Our target was a DNA-binding response regulator of the OmpR family from Hyphomicrobiales, possibly just one domain of the protein. The site was a helical face and its neighbouring loops, and the binder was a nanobody, numbered sequentially along its chain. All structures and effects here were computed, and none came from a binding measurement.

Target sequence: MPNTLQNLNILIVEDEVITAMDVAATVEYAGGTVLGPCNSVQDALDLIEHNTIHAAILDVNLRDGDVWPLLERLRAHGIFVIVYSSAGLPKEMTKRHPGLSFFHKPMPHAVLARALINAF

Starting nanobody: QVQLQESGGGLVQAGGSLRLSCAASGQTSSIRFMGWFRQAPGKEREFVALIISSGGSTYYADSVQGRFTISRDNAETTVYLQMNSLKPEDTAVYYCAAFVLRPGYPPSYYAYWGQGTQVTVSS

This is the structural model for those sequences.
């Protein structure tokens, strides 16, 4: 059981620049490889199409798209997903994705790294 | 261990355009993000635009979205800020920044800053 993110590719989708940088730094410090960070659903889909991704950290508050189809696609590909958001999860998402990892902003970002490590 | 040199600032009339350049030298392979911040007299420095070294994703402040475009050259050592439809409110010293991962805990990026270039937009 790994105790770091070494050899793991972590997609970060976040449109707030300071948060994106902080989460990216946390993943890299734990030894993971950051894909992105990116701020749009389309950029995330492009990364998914062209890269091996082991996990993703998604914000639901993206300005330019609905993140829920992106979540569905990631989970269909077996990618571990953490939702990290200041908004609550809609009831529909909780029903469709029981046990979905969710963390409410703000959070010490080491908690996100631990959750990623524990999933592998 | 990264040095940044800005250029391209100047005086322009409202509605005009300027292109800023920032050349990085030194240990440039460690740079994860590059971008632009600005500071008007009597105000705090504020974020303008950022580009991710890998993948090319870009971020913009709301106040410049749709008017400014950040880009990189293929050599990945020079970043540009194309500023269109300039307004007097864009008047500021513009600083280039390069972010590298700081060793140690807690994880963060360390910023190297340029000396700044003045942009003045007259009405």
């Amino acid at each position: 059981m790994p105790n770091t993110l070494q050899n793991l590719n972590i997609l970060i989708v976040e449109d707030e620049v300071i948060t994106a940088m902080d989460v990216a730094a946390t993943v890299e410090y734990a030894g993971g490889t950051v894909l992105g960070p990116c701020n749009s659903v389309q950029d995330a889909l492009d990364l998914i199409e062209h890269n091996t991704i082991h996990a993703a950290i998604l914000d639901v508050n993206l300005r330019d798209g609905d993140v829920w189809p992106l979540l569905e696609r990631l989970r269909a590909h077996g990618i571990f997903v953490i939702v990290y958001s200041s908004a609550g999860l809609p009831k529909e998402m909780t029903k469709r994705h029981p046990g979905l990892s969710f963390f409410h902003k703000p959070m010490p970002h080491a908690v996100l790294a631990r959750a990623l490590i524990n999933a592998f | 261990q990264v040095q940044l040199q800005e250029s391209g600032g100047g005086l322009v009339q409202a509605g005009g355009s300027l292109r800023l350049s920032c050349a990085a030298s030194g240990q440039t392979s460690s740079i994860r993000f590059m971008g632009w911040f600005r500071q008007a007299p009597g105000k705090e420095r504020e974020f303008v635009a950022l580009i991710i070294s890998s993948g090319g994703s870009t971020y913009y402040a709301d106040s410049v979205q749709g008017r400014f475009t950040i880009s990189r050259d293929n050599a990945e050592t020079t970043v540009y800020l194309q500023m269109n439809s300039l307004k007097p409110e864009d008047t500021a010293v513009y600083y280039c920044a390069a972010f590298v991962l700081r060793p140690g805990y807690p994880p963060s990026y360390y910023a190297y800053w340029g000396q700044g270039t003045q942009v003045t937009v007259s009405s």

The target's helix offered a largely nonpolar surface from Val17 to Tyr29, with an acidic group at Glu28. The nanobody's CDR3 covered the stretch from Met21 onward, while its CDR2 reached Val17 and the loops around Glu14 and Pro37. Each design was compared with the baseline, meaning the best sequence up to that point.

## Design 1: G104A

G104A, in CDR3, was predicted to strengthen binding and became the baseline. Like the glycine, the alanine only grazed the target's Tyr29, although the binder's Tyr59 gained a hydrogen bond to the backbone of target Cys38. Alanine restricts backbone motion, so it may have steadied the loop.

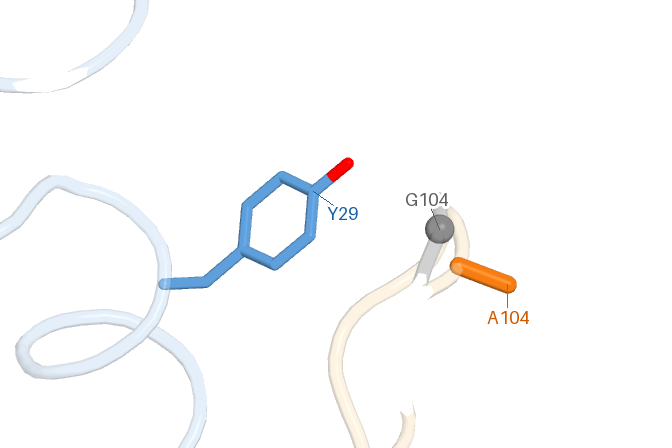
G104A beside Tyr29, with the old side chain gray, the new one orange and target residues blue. In every panel, a dashed line is a polar contact in that particular model; the text counts only contacts that most of the models share.

## Design 2: Y109M

With Y109M, also in CDR3, predicted affinity fell. The tyrosine had covered the target's Met21, Ala24 and Ala25 and hydrogen-bonded to Glu28, whereas methionine kept only Ala25. The binder's Tyr59 also lost its bond to Cys38. A flexible chain was probably a poor substitute for a broad ring with a polar tip.

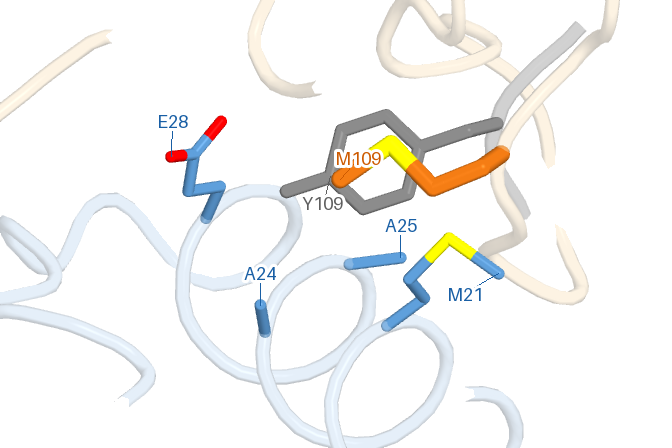
Y109M with the target's Met21, Ala24, Ala25 and Glu28.

## Design 3: Y59N

The CDR2 swap Y59N was predicted to be very damaging, and no reliable binding pose emerged. Tyrosine had hydrogen-bonded to the target backbone at Glu14 and Cys38 while nestling against Val17, Ala20 and the Pro37 to Asn39 loop. Asparagine can form hydrogen bonds, but likely lacked the reach and nonpolar surface.

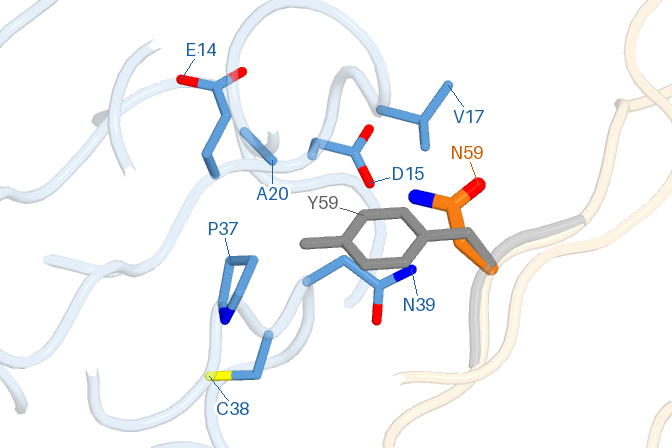
Y59N laid onto the baseline pose, among target residues including Glu14, Val17 and Cys38.

## Design 4: Y59R

Y59R also made the modelled interaction much weaker, leaving the pose uncertain. Arginine had the length that asparagine lacked, but its flexible, charged chain presumably could not fill the space by the target's Val17 and Ala20 as a ring did.

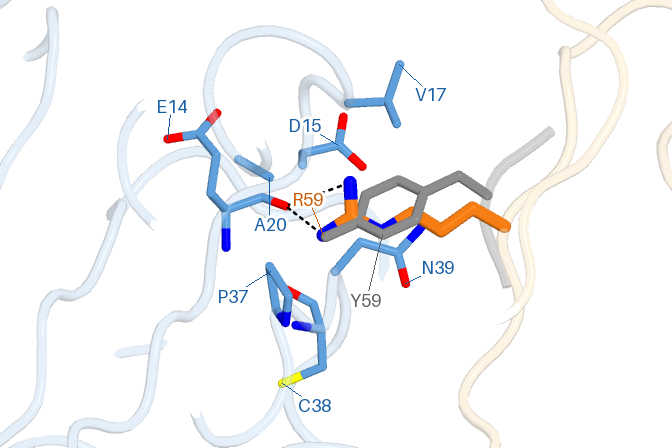
Y59R near the target's Glu14, Val17, Ala20 and Cys38.

## Design 5: S108P

The predicted effect of S108P in CDR3 was negative. Serine had only brushed the target's Ala25, and proline made no lasting contact. Elsewhere, the binder's Pro107 lost touch with Thr26 and its Tyr59 lost the Cys38 bond, suggesting that a second consecutive proline shifted the loop.

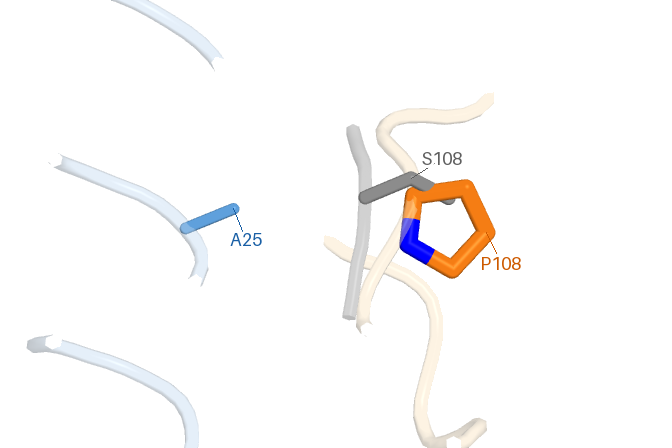
S108P beside the target's Ala25.

## Design 6: P107I

Predicted affinity fell steeply with P107I, and the binder could not be placed reliably. This CDR3 proline had rested against the target's Ala25, Thr26 and Tyr29. Since isoleucine is also nonpolar, proline's compact shape or its hold on the backbone probably mattered.

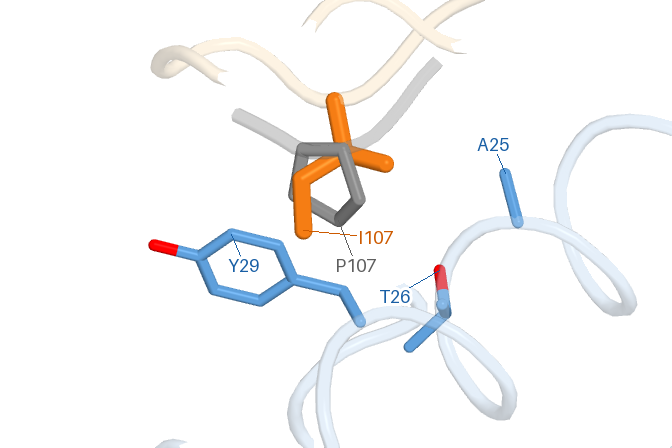
P107I with the target's Ala25, Thr26 and Tyr29.

## Design 7: L101Y/Y105P

The CDR3 pair L101Y/Y105P was predicted to be advantageous, and both swaps entered the baseline. At position 101, tyrosine gave up leucine's contact with the target's Ala25, stayed against Glu28 and added a hydrogen bond to the Tyr29 backbone. Pro105 leaned on Tyr29, as its predecessor had. The new bond or a stiffer loop could have helped, but neither swap was tested alone.

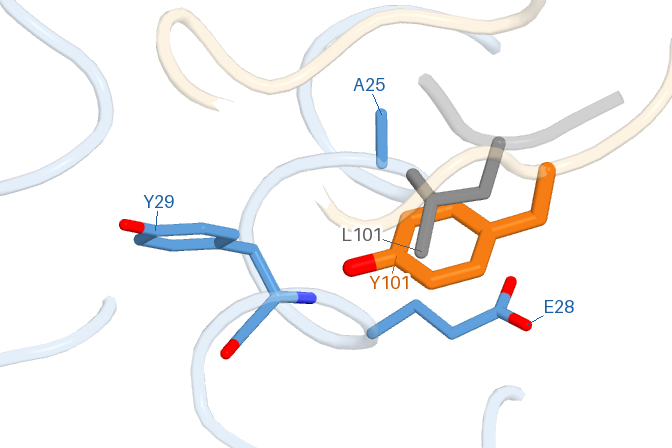
L101Y with the target's Ala25, Glu28 and Tyr29.

## Design 8: Y109Q

Y109Q was predicted to weaken binding sharply and gave no dependable pose. The tyrosine had spanned the target's Met21, Ala24 and Ala25, with hydrogen bonds to Glu28 and the Ala25 backbone. Together with the methionine result, this suggested that neither a polar nor a greasy chain could replace the phenolic ring.

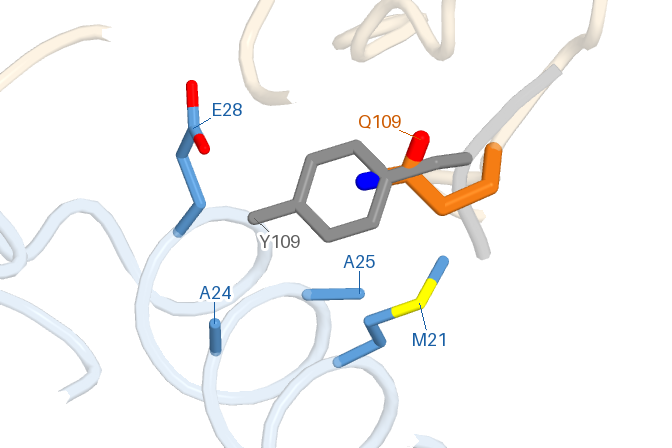
Y109Q laid onto the baseline pose, with the target's Met21, Ala24, Ala25 and Glu28.

## Design 9: F33L/Y59W

For F33L/Y59W, the predicted effect was strongly negative. In CDR1, leucine kept phenylalanine's contact with the target's Met21 but lost Pro37. Tryptophan occupied much the same patch as Tyr59, without the hydrogen bond to the Glu14 backbone. The binder's Ile52 picked up Gly36, while its Leu50 left Met21 and its Pro105 left Tyr29. Either swap could have caused the decline.

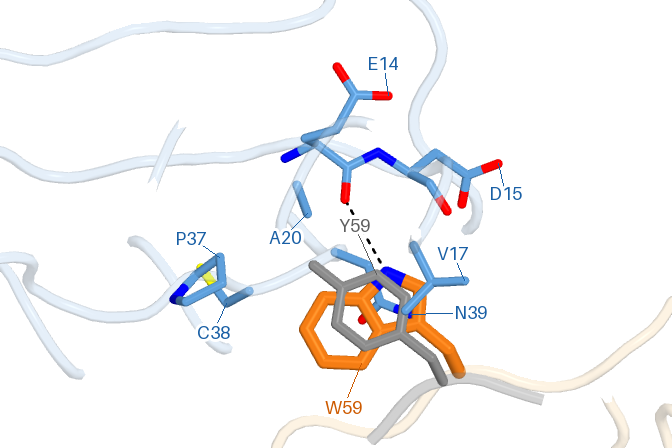
Y59W among target residues including Glu14, Val17, Ala20 and Cys38.

## Design 10: L50T/P105D

The modelled interaction got far weaker with L50T/P105D, and no trustworthy pose remained. Leu50 in CDR2 had touched the target's Val17 and Met21, and Pro105 had touched Tyr29. Both swaps put polar groups at hydrophobic contacts, a plausible cost that could not be divided between them.

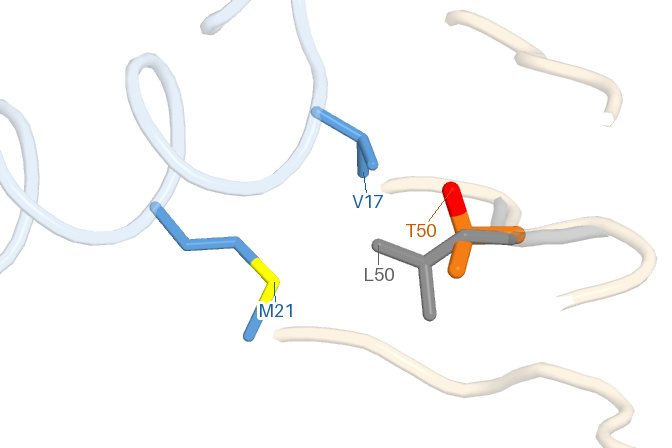
L50T laid onto the baseline pose, with the target's Val17 and Met21.

## Design 11: Y101S/P107Q

Y101S/P107Q was predicted to be highly damaging. Serine hydrogen-bonded to the target's Glu28 but lost the ring's packing and the bond to the Tyr29 backbone. Glutamine retained Tyr29 while giving up proline's contacts with Ala25 and Thr26. CDR3 thus covered less of the helix, though each swap's share was unclear.

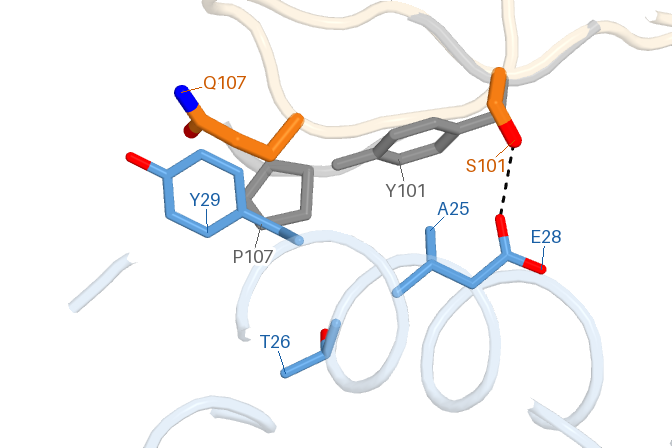
Y101S/P107Q with the target's Ala25, Thr26, Glu28 and Tyr29.

## Design 12: F99Y

F99Y in CDR3 was predicted to be tolerated, with essentially no change, and the baseline stayed as it was. Either ring lay against the target's Met21, and the added hydroxyl found no partner on the target.

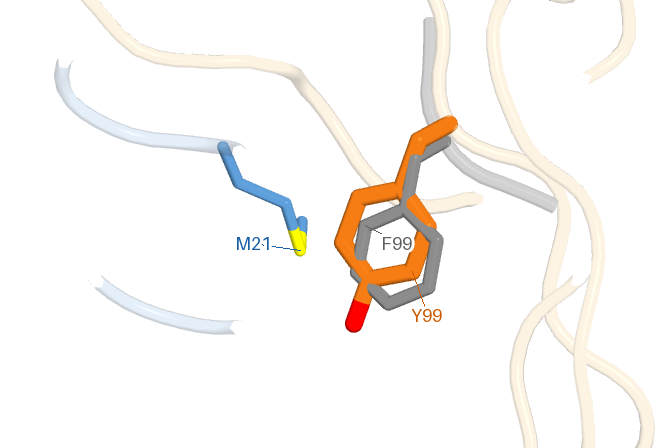
F99Y beside the target's Met21.

## Design 13: Y101R

With Y101R alone, predicted affinity dropped a long way. Arginine stayed against the target's Glu28 and formed a salt bridge with it, but the bond to the Tyr29 backbone disappeared, as did the binder's Tyr109 contact with Ala24. Pairing charges costs desolvation, and here it apparently did not repay what the tyrosine had supplied.

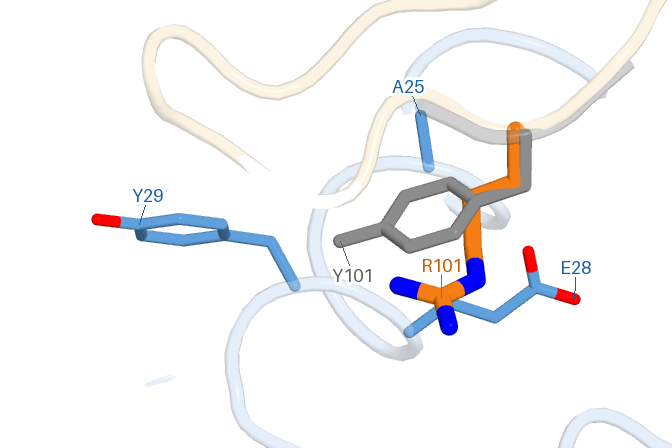
Y101R with the target's Ala25, Glu28 and Tyr29.

## Design 14: I52V

I52V in CDR2 was predicted to strengthen binding greatly and became the baseline. Isoleucine had met the target's Pro37, whereas valine, one carbon smaller, met Gly36. The binder's Ser54 now touched Gly36 and hydrogen-bonded to its backbone, and Tyr109 gained packing against Glu28. Trimming the side chain may have let CDR2 settle closer.

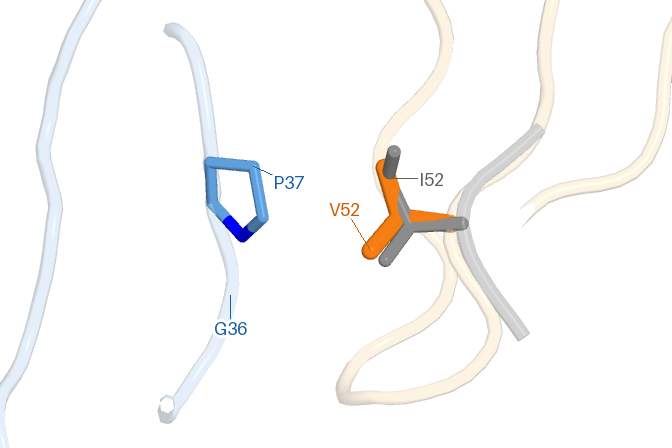
I52V with the target's Gly36 and Pro37.

## Design 15: F33H/Y59F

F33H/Y59F lowered predicted affinity. Histidine preserved contact with the target's Met21 and Pro37. Phenylalanine kept Tyr59's packing but, lacking a hydroxyl, lost the backbone bonds to Glu14 and Cys38. The binder's Ser54 packing and Tyr109 backbone bonds also went, although its Val52 reached Pro37 and its Asp62 paired with target Arg63. The missing hydroxyl was a plausible cause, but histidine may have contributed.

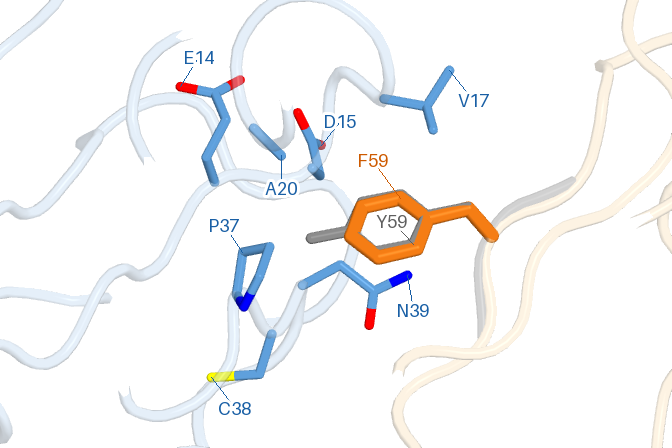
Y59F among target residues including Glu14, Val17, Ala20 and Cys38.

## Design 16: T58I

Predicted affinity held about level with T58I in CDR2, and the swap was not kept. This position hydrogen-bonded to the target's Asn39 through its own backbone, which isoleucine did equally well. The binder's Asp62 gained a salt bridge with Arg63, while its Leu50 lost Val17.

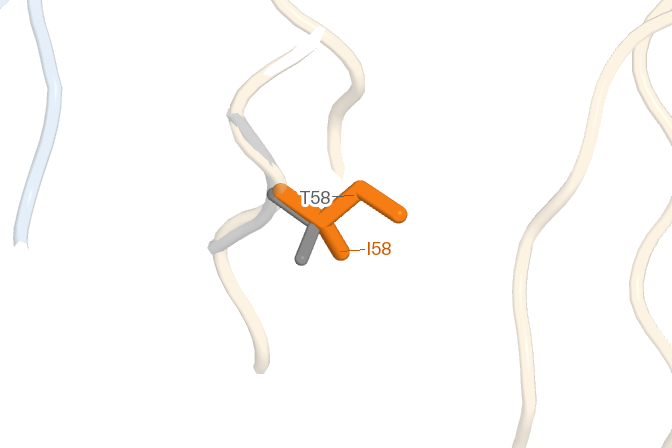
T58I, with no target residue close enough to be drawn.

## What the predictions favored

The best sequence was design 14, carrying I52V/L101Y/G104A/Y105P. It had a confidently modelled interface and was predicted to bind far more strongly than the starting nanobody.

Final nanobody: QVQLQESGGGLVQAGGSLRLSCAASGQTSSIRFMGWFRQAPGKEREFVALIVSSGGSTYYADSVQGRFTISRDNAETTVYLQMNSLKPEDTAVYYCAAFVYRPAPPPSYYAYWGQGTQVTVSS

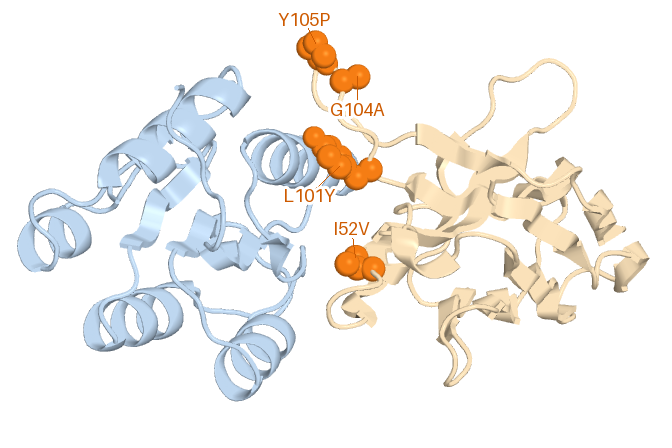
The final complex, with the target pale blue, the binder pale orange and the changed side chains as orange spheres.

The predictions favored binder tyrosines that combined packing with hydrogen bonding: Tyr59 between the target's Glu14 and Cys38 loops, Tyr109 along the helix from Met21 to Glu28, and Tyr101 by Glu28 and Tyr29. They also favored compact residues, with Pro107 against the helix, Ala104 and Pro105 near Tyr29, and Val52 beside the target's Gly36.

Around the target's Met21, the binder's position 99 accepted either phenylalanine or tyrosine. Phe33 and Leu50 looked worth keeping, though they were only changed in pairs, and position 58 appeared to contribute mainly its backbone.

The predictions argued against replacing those tyrosines with small or flexible side chains, even for a salt bridge, and against removing proline at 107 or adding it at 108. Overall, they favored close-fitting rings and hydrogen bonds to the target's backbone over added charge.